The target is N-(5'-phosphoribosyl)anthranilate isomerase from Planctomycetia.

Target sequence: MKQLFQTKVCGITSITDARICVEAGVDAIGLNFFPESPRSISPELAITIAEAVRGKIKLVGLFVNETPKVIRDLHAAVGFDYVQLHGDEDPYYLKNLSPLPLIKAFRCQSNHPATIIDYLGACTTLDVTLQAILLDAYQPGTYGGTGHQLDWETLDLQTSTFGGLPIILAGGITDENVIDAITSARPQAIDTASGVESAPGRKDRDKVQRFSERARLTFDSPENT

Starting minibinder sequence: MKKKETEEFRKELKEFLEELYEGYEHKETIIEKALDAFENFLKNGTMNSVEEGKEFFEFVADL

Co-folded model of the target and the binder:
């Protein structure tokens, strides 16, 4: 089985920021093609970024409710290592993307674990293979430090719960909370976007460096793997 | 959807987004783009309430 990455920085919008991630030792970067995102980029920019960093870092294309044809065309042009589906895509939709290396993202706010398990069962029935699932733990009200953030201790979801699939934890992850996120939820990978930025779509070199270093040291501890 | 309802929904979403993006560089541009998209979603029936808009753009802010 192909080994999944451990650290991903999503929302890369420039060669400069892609290189920041490579230099920081980040395992994967996300390229966002959802037009409503402040981090959305054009296919032309994505190709340019990919050419600049190919072979040095894994590339993840992020889509929300996009058509399979557009996803296939972008994959062919850019060369993603993974395709991340972050919308309401059902297992039949995923079947249309086979055999692309798929990551399916679920918002924890709107998805009970039983719902996710049923989804994965349907994928098995349709012979759809996923590389991982991503659990987006963001909750409203976490901005400003007083909201109801999902308790990562209660989110300690073993891969055995989800058919042995690697779990990527995302949503509100920063250089300041990444150690707590990993030690509490024990995911196989960690993802950040805005949590290492100075502005939407612009990465902060120091935050990316701290995120990468702290995540790697925490994952290297035997009790967190 | 009536123009009056759309304008009220747009105003309410703007207040929410101003708080959501507080302290961000270029927040005025980001908010205006989000409000224009929201208005189009209301017009084409993709969204029918300000609450749908708040949920969607809070999700988008994290992507």
């Amino acid at each position: 089985m192909k080994q999944l990455f451990q650290t991903k920085v999503c929302g890369i919008t420039s060669i400069t920021d892609a290189r920041i991630c490579v230099e920081a030792g980040v395992d994967a970067i996300g390229l966002n093609f959802f037009p409503e995102s402040p981090r959305s980029i054009s296919p032309e920019l994505a190709i340019t970024i990919a050419e600049a960093v190919r072979g040095k870092i894994k590339l993840v294309g992020l889509f929300v409710n996009e058509t399979p044809k557009v996803i296939r065309d972008l994959h062919a042009a850019v060369g993603f290592d993974y395709v991340q589906l972050h919308g309401d895509e059902d297992p039949y939709y995923l079947k249309n993307l086979s055999p692309l290396p798929l990551i399916k993202a679920f918002r924890c706010q709107s998805n009970h674990p039983a719902t996710i398990i049923d989804y994965l069962g349907a994928c098995t029935t349709l012979d759809v293979t996923l590389q991982a699932i991503l659990l987006d733990a963001y909750q409203p009200g976490t901005y400003g430090g007083t909201g109801h953030q999902l308790d990562w201790e209660t989110l300690d979801l073993q891969t055995s719960t989800f058919g042995g699939l690697p779990i990527i934890l995302a949503g509100g992850i920063t250089d300041e909370n990444v150690i707590d996120a990993i030690t509490s939820a024990r995911p196989q990978a960690i993802d950040t976007a805005s949590g290492v930025e100075s502005a939407p779509g612009r990465k902060d070199r120091d935050k990316v460096q701290r995120f990468s270093e702290r995540a790697r040291l925490t994952f290297d501890s035997p009790e967190n793997t | 959807m009536k123009k009056k309802e759309t304008e009220e929904f747009r105003k309410e979403l703007k207040e929410f987004l101003e708080e959501l993006y507080e302290g961000y560089e270029h927040k005025e541009t980001i908010i205006e783009k989000a409000l224009d998209a929201f208005e189009n979603f209301l017009k084409n029936g993709t969204m029918n309430s300000v609450e749908e808009g708040k949920e969607f753009f809070e999700f988008v802010a994290d992507l």

All structures and binding effects described here are predicted by computation, not measured in a laboratory.

The first design makes the edit Tyr21Arg in the binder's first helix, where the tyrosine grazes the target's Pro38 and Pro200. Judged against the starting binder, which is the incumbent, this variant's predicted hold on the target is looser. No reliable bound arrangement emerges, so the arginine's contacts are unknown. An aromatic ring may suit these nonpolar prolines better than a charged group does. The incumbent stays.

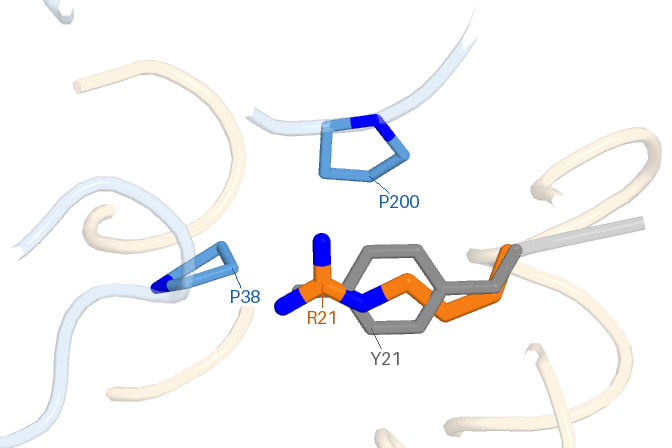
Tyr21Arg, overlaid on the incumbent's pose near target Pro38 and Pro200, with the old side chain gray, the new one orange and target residues blue. Dashes in these pictures mark polar contacts in a single prediction; only those that persist from model to model count as bonds in the text.

His26Glu alters the loop after the binder's first helix, where the histidine only brushes target Arg202. The modelled complex is likely about as tight as the incumbent's, and the edit is not kept. The glutamate finds no lasting partner, which suggests that placing an opposite charge nearby is not enough to make a salt bridge.

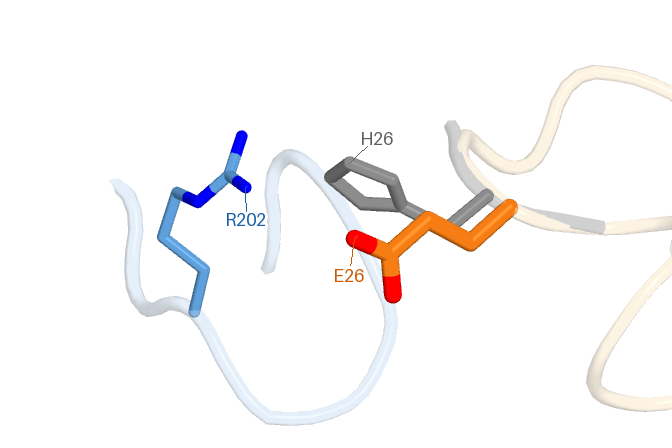
His26Glu beside target Arg202.

In the same loop, Glu25Asp shortens a side chain that forms a salt bridge with target Arg202. The variant's predicted affinity probably stays level with the incumbent's. The aspartate makes no stable contact with the target, so the bridge appears to contribute little, as is common for ion pairs exposed to water. The binder keeps Glu25.

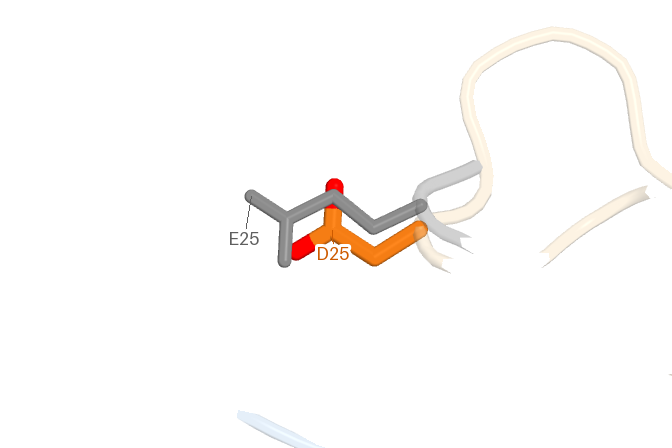
Glu25Asp, with the old binder overlaid on the new pose and no target residue near enough to draw.

The next design combines Phe56Met and Phe59Glu in the binder's third helix. Phe56 rests against target Phe34 and Glu36, and Phe59 against target His86 and Arg107. Introducing the pair decreases predicted affinity, and both edits are dropped. The binder cannot be placed with confidence. Lost aromatic packing is a plausible cause, though neither edit can be blamed alone.

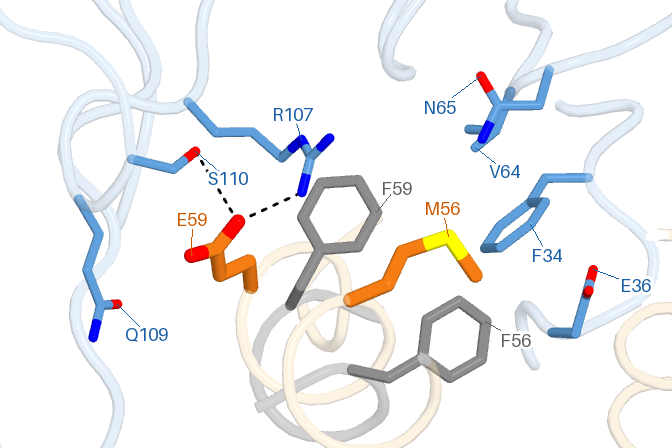
Phe56Met and Phe59Glu among target residues including Phe34, Glu36, Val64 and Arg107.

Tyr24Trp enlarges a binder loop residue that lies against target Pro200. The edit is predicted to benefit binding, and this design becomes the incumbent. The tryptophan still meets Pro200 and also reaches target Pro38, Arg39 and Gly201. Its broader ring system probably helps by spanning two target loops and burying more surface.

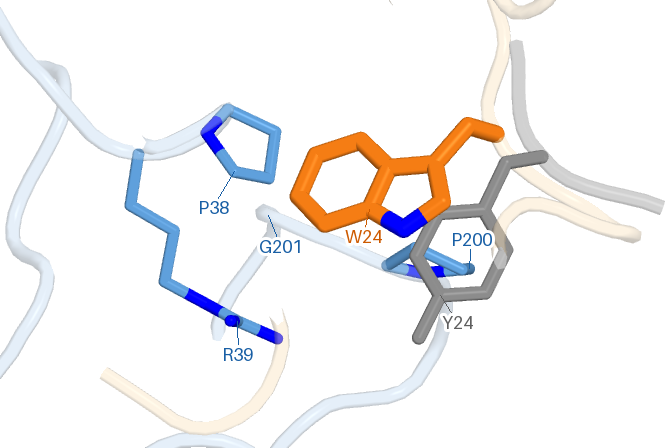
Tyr24Trp with target Pro38, Arg39, Pro200 and Gly201, the old binder overlaid on the new pose.

Phe56Lys and Leu63Asp come together. Binder Phe56 contacts target Phe34 and Glu36. Leu63, at the binder's C-terminus, nestles against target Leu62 and His86 while its backbone hydrogen-bonds to target Arg39. The model estimates that the pair greatly diminishes binding, so the incumbent stands. There is no trustworthy pose to inspect, but trading hydrophobic side chains for charges probably sacrifices packing and makes these positions costly to bury.

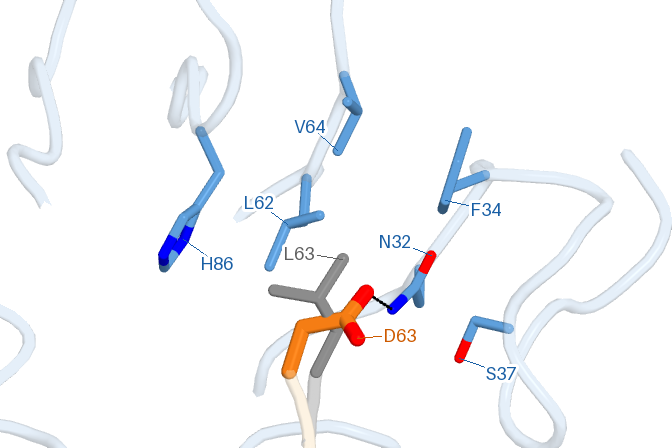
Leu63Asp with target Asn32, Phe34, Ser37, Leu62, Val64 and His86.

Phe59Trp changes the third-helix ring that sits against target His86 and Arg107. Compared with the incumbent, the variant has a firmer predicted hold, and the edit is carried forward. The tryptophan retains both contacts, adds target Val64 and Tyr138, and hydrogen-bonds to target Asp136. Indole offers more surface and an NH donor that phenylalanine lacks, which apparently outweighs the loss of binder Leu63's backbone bond to target Arg39.

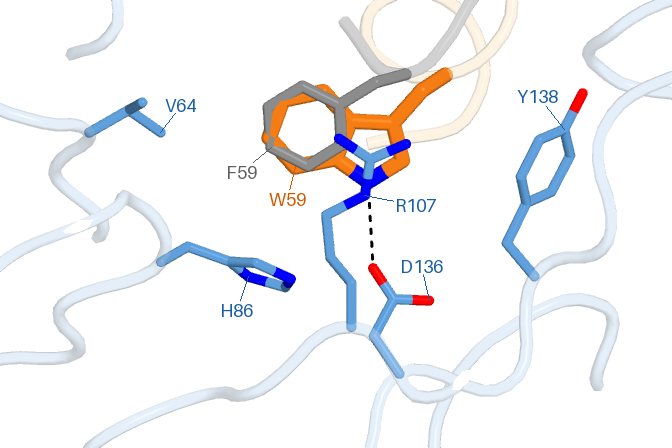
Phe59Trp with target Val64, His86, Arg107, Asp136 and Tyr138.

Another design pairs Phe41Tyr in the second helix with Glu58Leu in the third. Phe41 lightly touches target Glu36, while Glu58 leans on target Tyr138 and hydrogen-bonds to it and to the backbone of target Gly141. The modelled complex is likely tighter than the incumbent's, so both edits are kept. Tyr41 presses against target Glu36 and hydrogen-bonds to it, and Leu58 bonds to target Tyr138 through its backbone. Binder Lys33 loses its bond to target Pro35, and binder Phe57 and Val60 lose contact with Glu36. The new hydroxyl plausibly suits the carboxylate, but the two edits' shares cannot be separated.

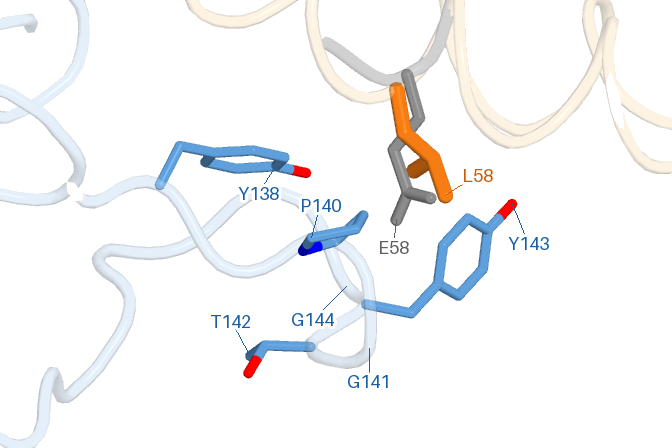
Glu58Leu beside target Tyr138 and the stretch from Pro140 to Gly144.

Asp62Gly and Leu63Phe alter the binder's tip. Asp62 contacts target Tyr138 and hydrogen-bonds to target Ser194, while Leu63 lies against target Leu62 and His86. Predicted affinity probably sinks below the incumbent's, and neither edit is kept. Gly62 merely skims target Arg39 and Ala193. Phe63 keeps the leucine's partners, adding target Val64 and a backbone bond to target Asn32, and several contacts shift elsewhere. The extra packing may fail to repay the aspartate's lost interactions, or the larger ring may itself displace its neighbours.

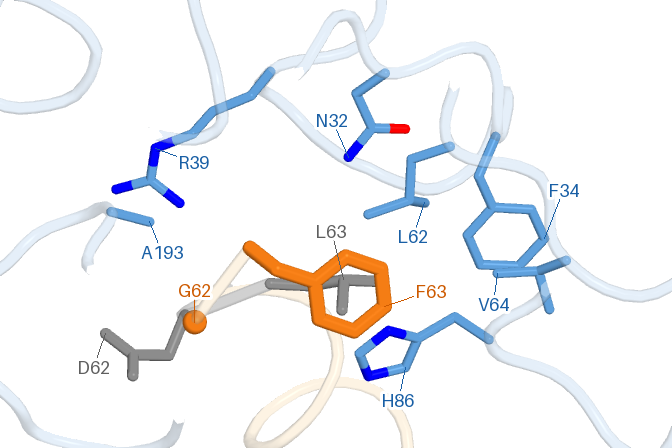
Asp62Gly and Leu63Phe among target residues including Asn32, Arg39, Leu62, Val64 and His86.

Phe56Tyr is next combined with Asp62Glu. In the incumbent, Phe56 rests on target Phe34, and Asp62 engages target Tyr138 and Ser194. Introducing these edits increases predicted affinity, making this design the incumbent. Tyr56 lies against target Glu36 and hydrogen-bonds to it, while Glu62 preserves the aspartate's contacts. Binder Leu63 trades target Leu62 for Phe34 and gains a backbone bond to target Ser37. The added hydroxyl, a tip resettled around the longer acid, or both could be responsible.

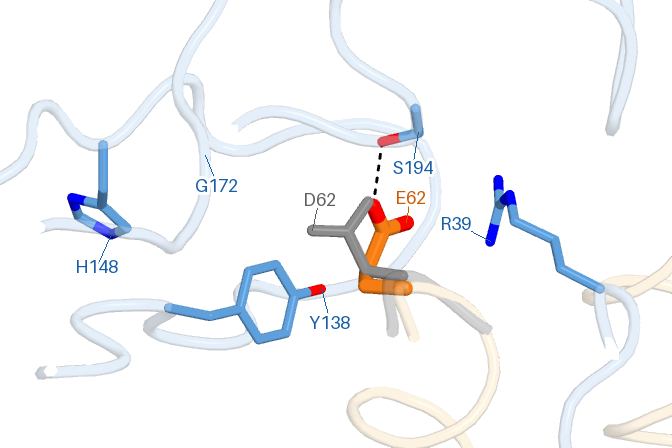
Asp62Glu with target Arg39, Tyr138, His148, Gly172 and Ser194.

The following design carries Ala61Leu and Leu63Gly. Ala61, in the third helix, bonds through its backbone to target Arg39. Leu63 fits against target Phe34 and His86, with backbone bonds to target Ser37 and Arg39. The pair is predicted to be strongly detrimental to binding and is discarded. Leu61 keeps its backbone bond, but Gly63 makes only glancing contact with target Cys10, Arg39 and Ala193. This suggests that the terminus loses an anchor, although the glycine is not tested alone.

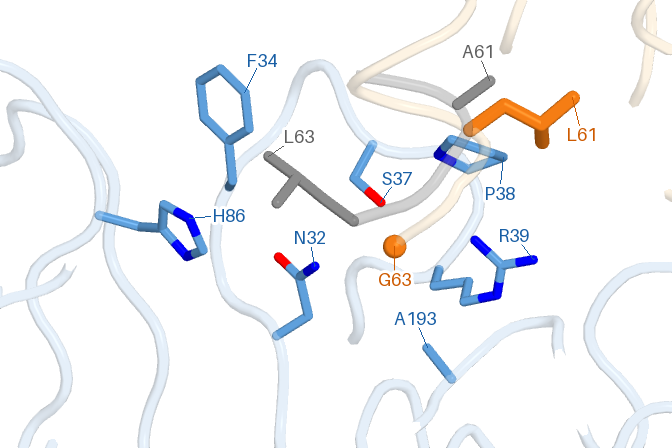
Ala61Leu and Leu63Gly among target residues including Phe34, Ser37, Arg39, His86 and Ala193.

Glu62Trp replaces the binder acid that touches target Tyr138 and hydrogen-bonds to target Ser194. The model estimates that this diminishes binding, so Glu62 stays. The tryptophan contacts target Tyr138 and Gly171 and makes a backbone bond to target Arg39. However, the Ser194 bond disappears, as do binder Leu63's backbone bonds to target Ser37 and Arg39. Bulk here seems to disturb a useful polar network.

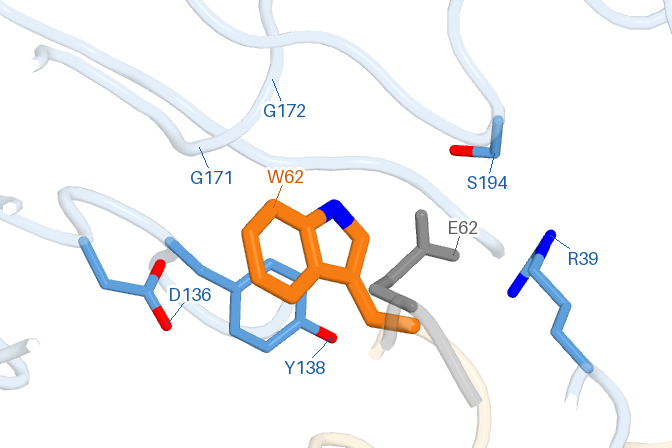
Glu62Trp with target Arg39, Asp136, Tyr138, Gly171, Gly172 and Ser194.

His26Asn returns to the binder loop, where the histidine now has no persistent target contact. The variant's predicted hold is neither firmer nor looser than the incumbent's, and the histidine remains. Asparagine, like glutamate before it, finds no partner, so this position probably lies outside the working interface.

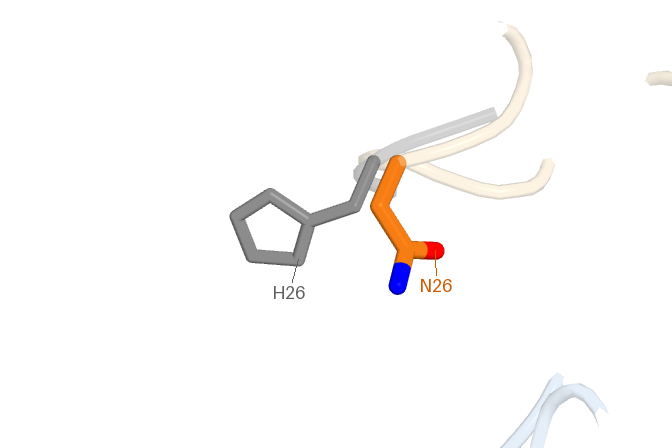
His26Asn, with no target residue close enough to show.

Ala37Met lengthens a second-helix residue that sits against target Glu36. The modelled complex is likely looser than the incumbent's, and the edit is dropped. Methionine still touches Glu36, while binder Val60 loses contact with target Phe34 and binder Lys33 gains a bond to the backbone of target Pro35. Crowding may be the cause, but the contacts give no clear explanation.

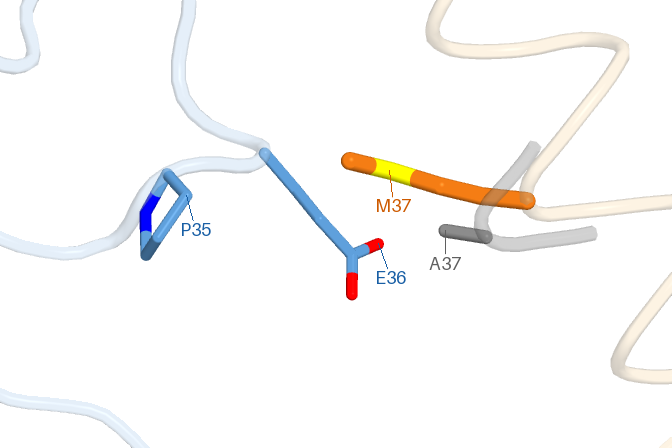
Ala37Met beside target Pro35 and Glu36.

Ile30Leu and Ala61Val are made together. Ile30, in the second helix, touches target Pro38, and Ala61 makes its backbone bond to target Arg39. Predicted affinity probably stays level with the incumbent's, so neither edit is adopted. Both contacts survive, consistent with one hydrophobic side chain standing in for another and with a backbone bond that needs no particular side chain.

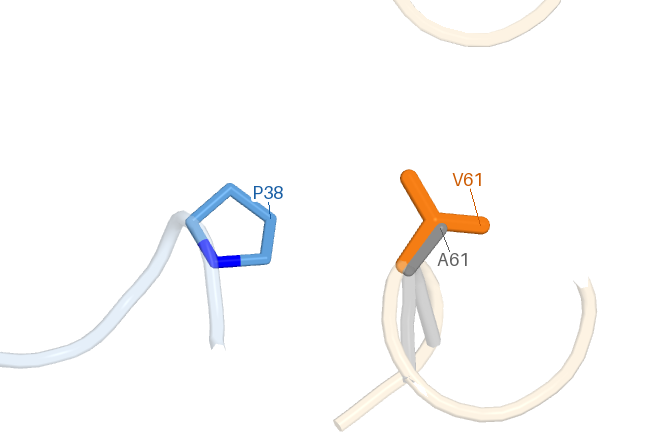
Ala61Val near target Pro38.

The best design overall carries Tyr24Trp, Phe41Tyr, Phe56Tyr, Glu58Leu, Phe59Trp and Asp62Glu. It is predicted to bind far better than the starting binder, with a confidently modelled interface.

Its sequence: MKKKETEEFRKELKEFLEELYEGWEHKETIIEKALDAFENYLKNGTMNSVEEGKEYFLWVAEL

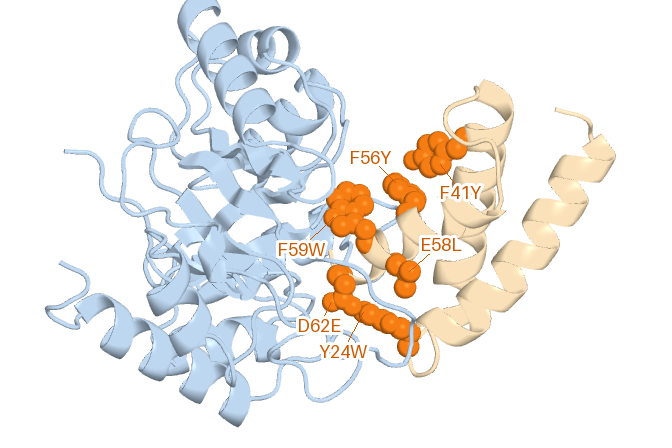
The whole final complex, with the target pale blue, the binder pale orange and side chains that differ from the start as orange spheres.

Against this target, the predictions favor large aromatic side chains at two binder positions, each supported by a single edit. Trp24 spans the target loops bearing Pro38 and Pro200, and Trp59 lies against target Arg107 while bonding to Asp136. Paired edits support tyrosines at binder positions 41 and 56, both bonding to target Glu36, alongside leucine at 58 near target Pro140. At the binder's tip, the favored arrangement is an acid at 62 reaching target Ser194 and a leucine at 63 against target Phe34 and His86, with the nearby backbone bonding to target Ser37 and Arg39.

The predictions disfavor arginine at binder position 21, methionine at 37 and tryptophan at 62. They also disfavor the combinations that put charges at 56, 59 or 63, or glycine at 62 or 63. The edits tried at 25 and 26, and the conservative pair at 30 and 61, make little predicted difference.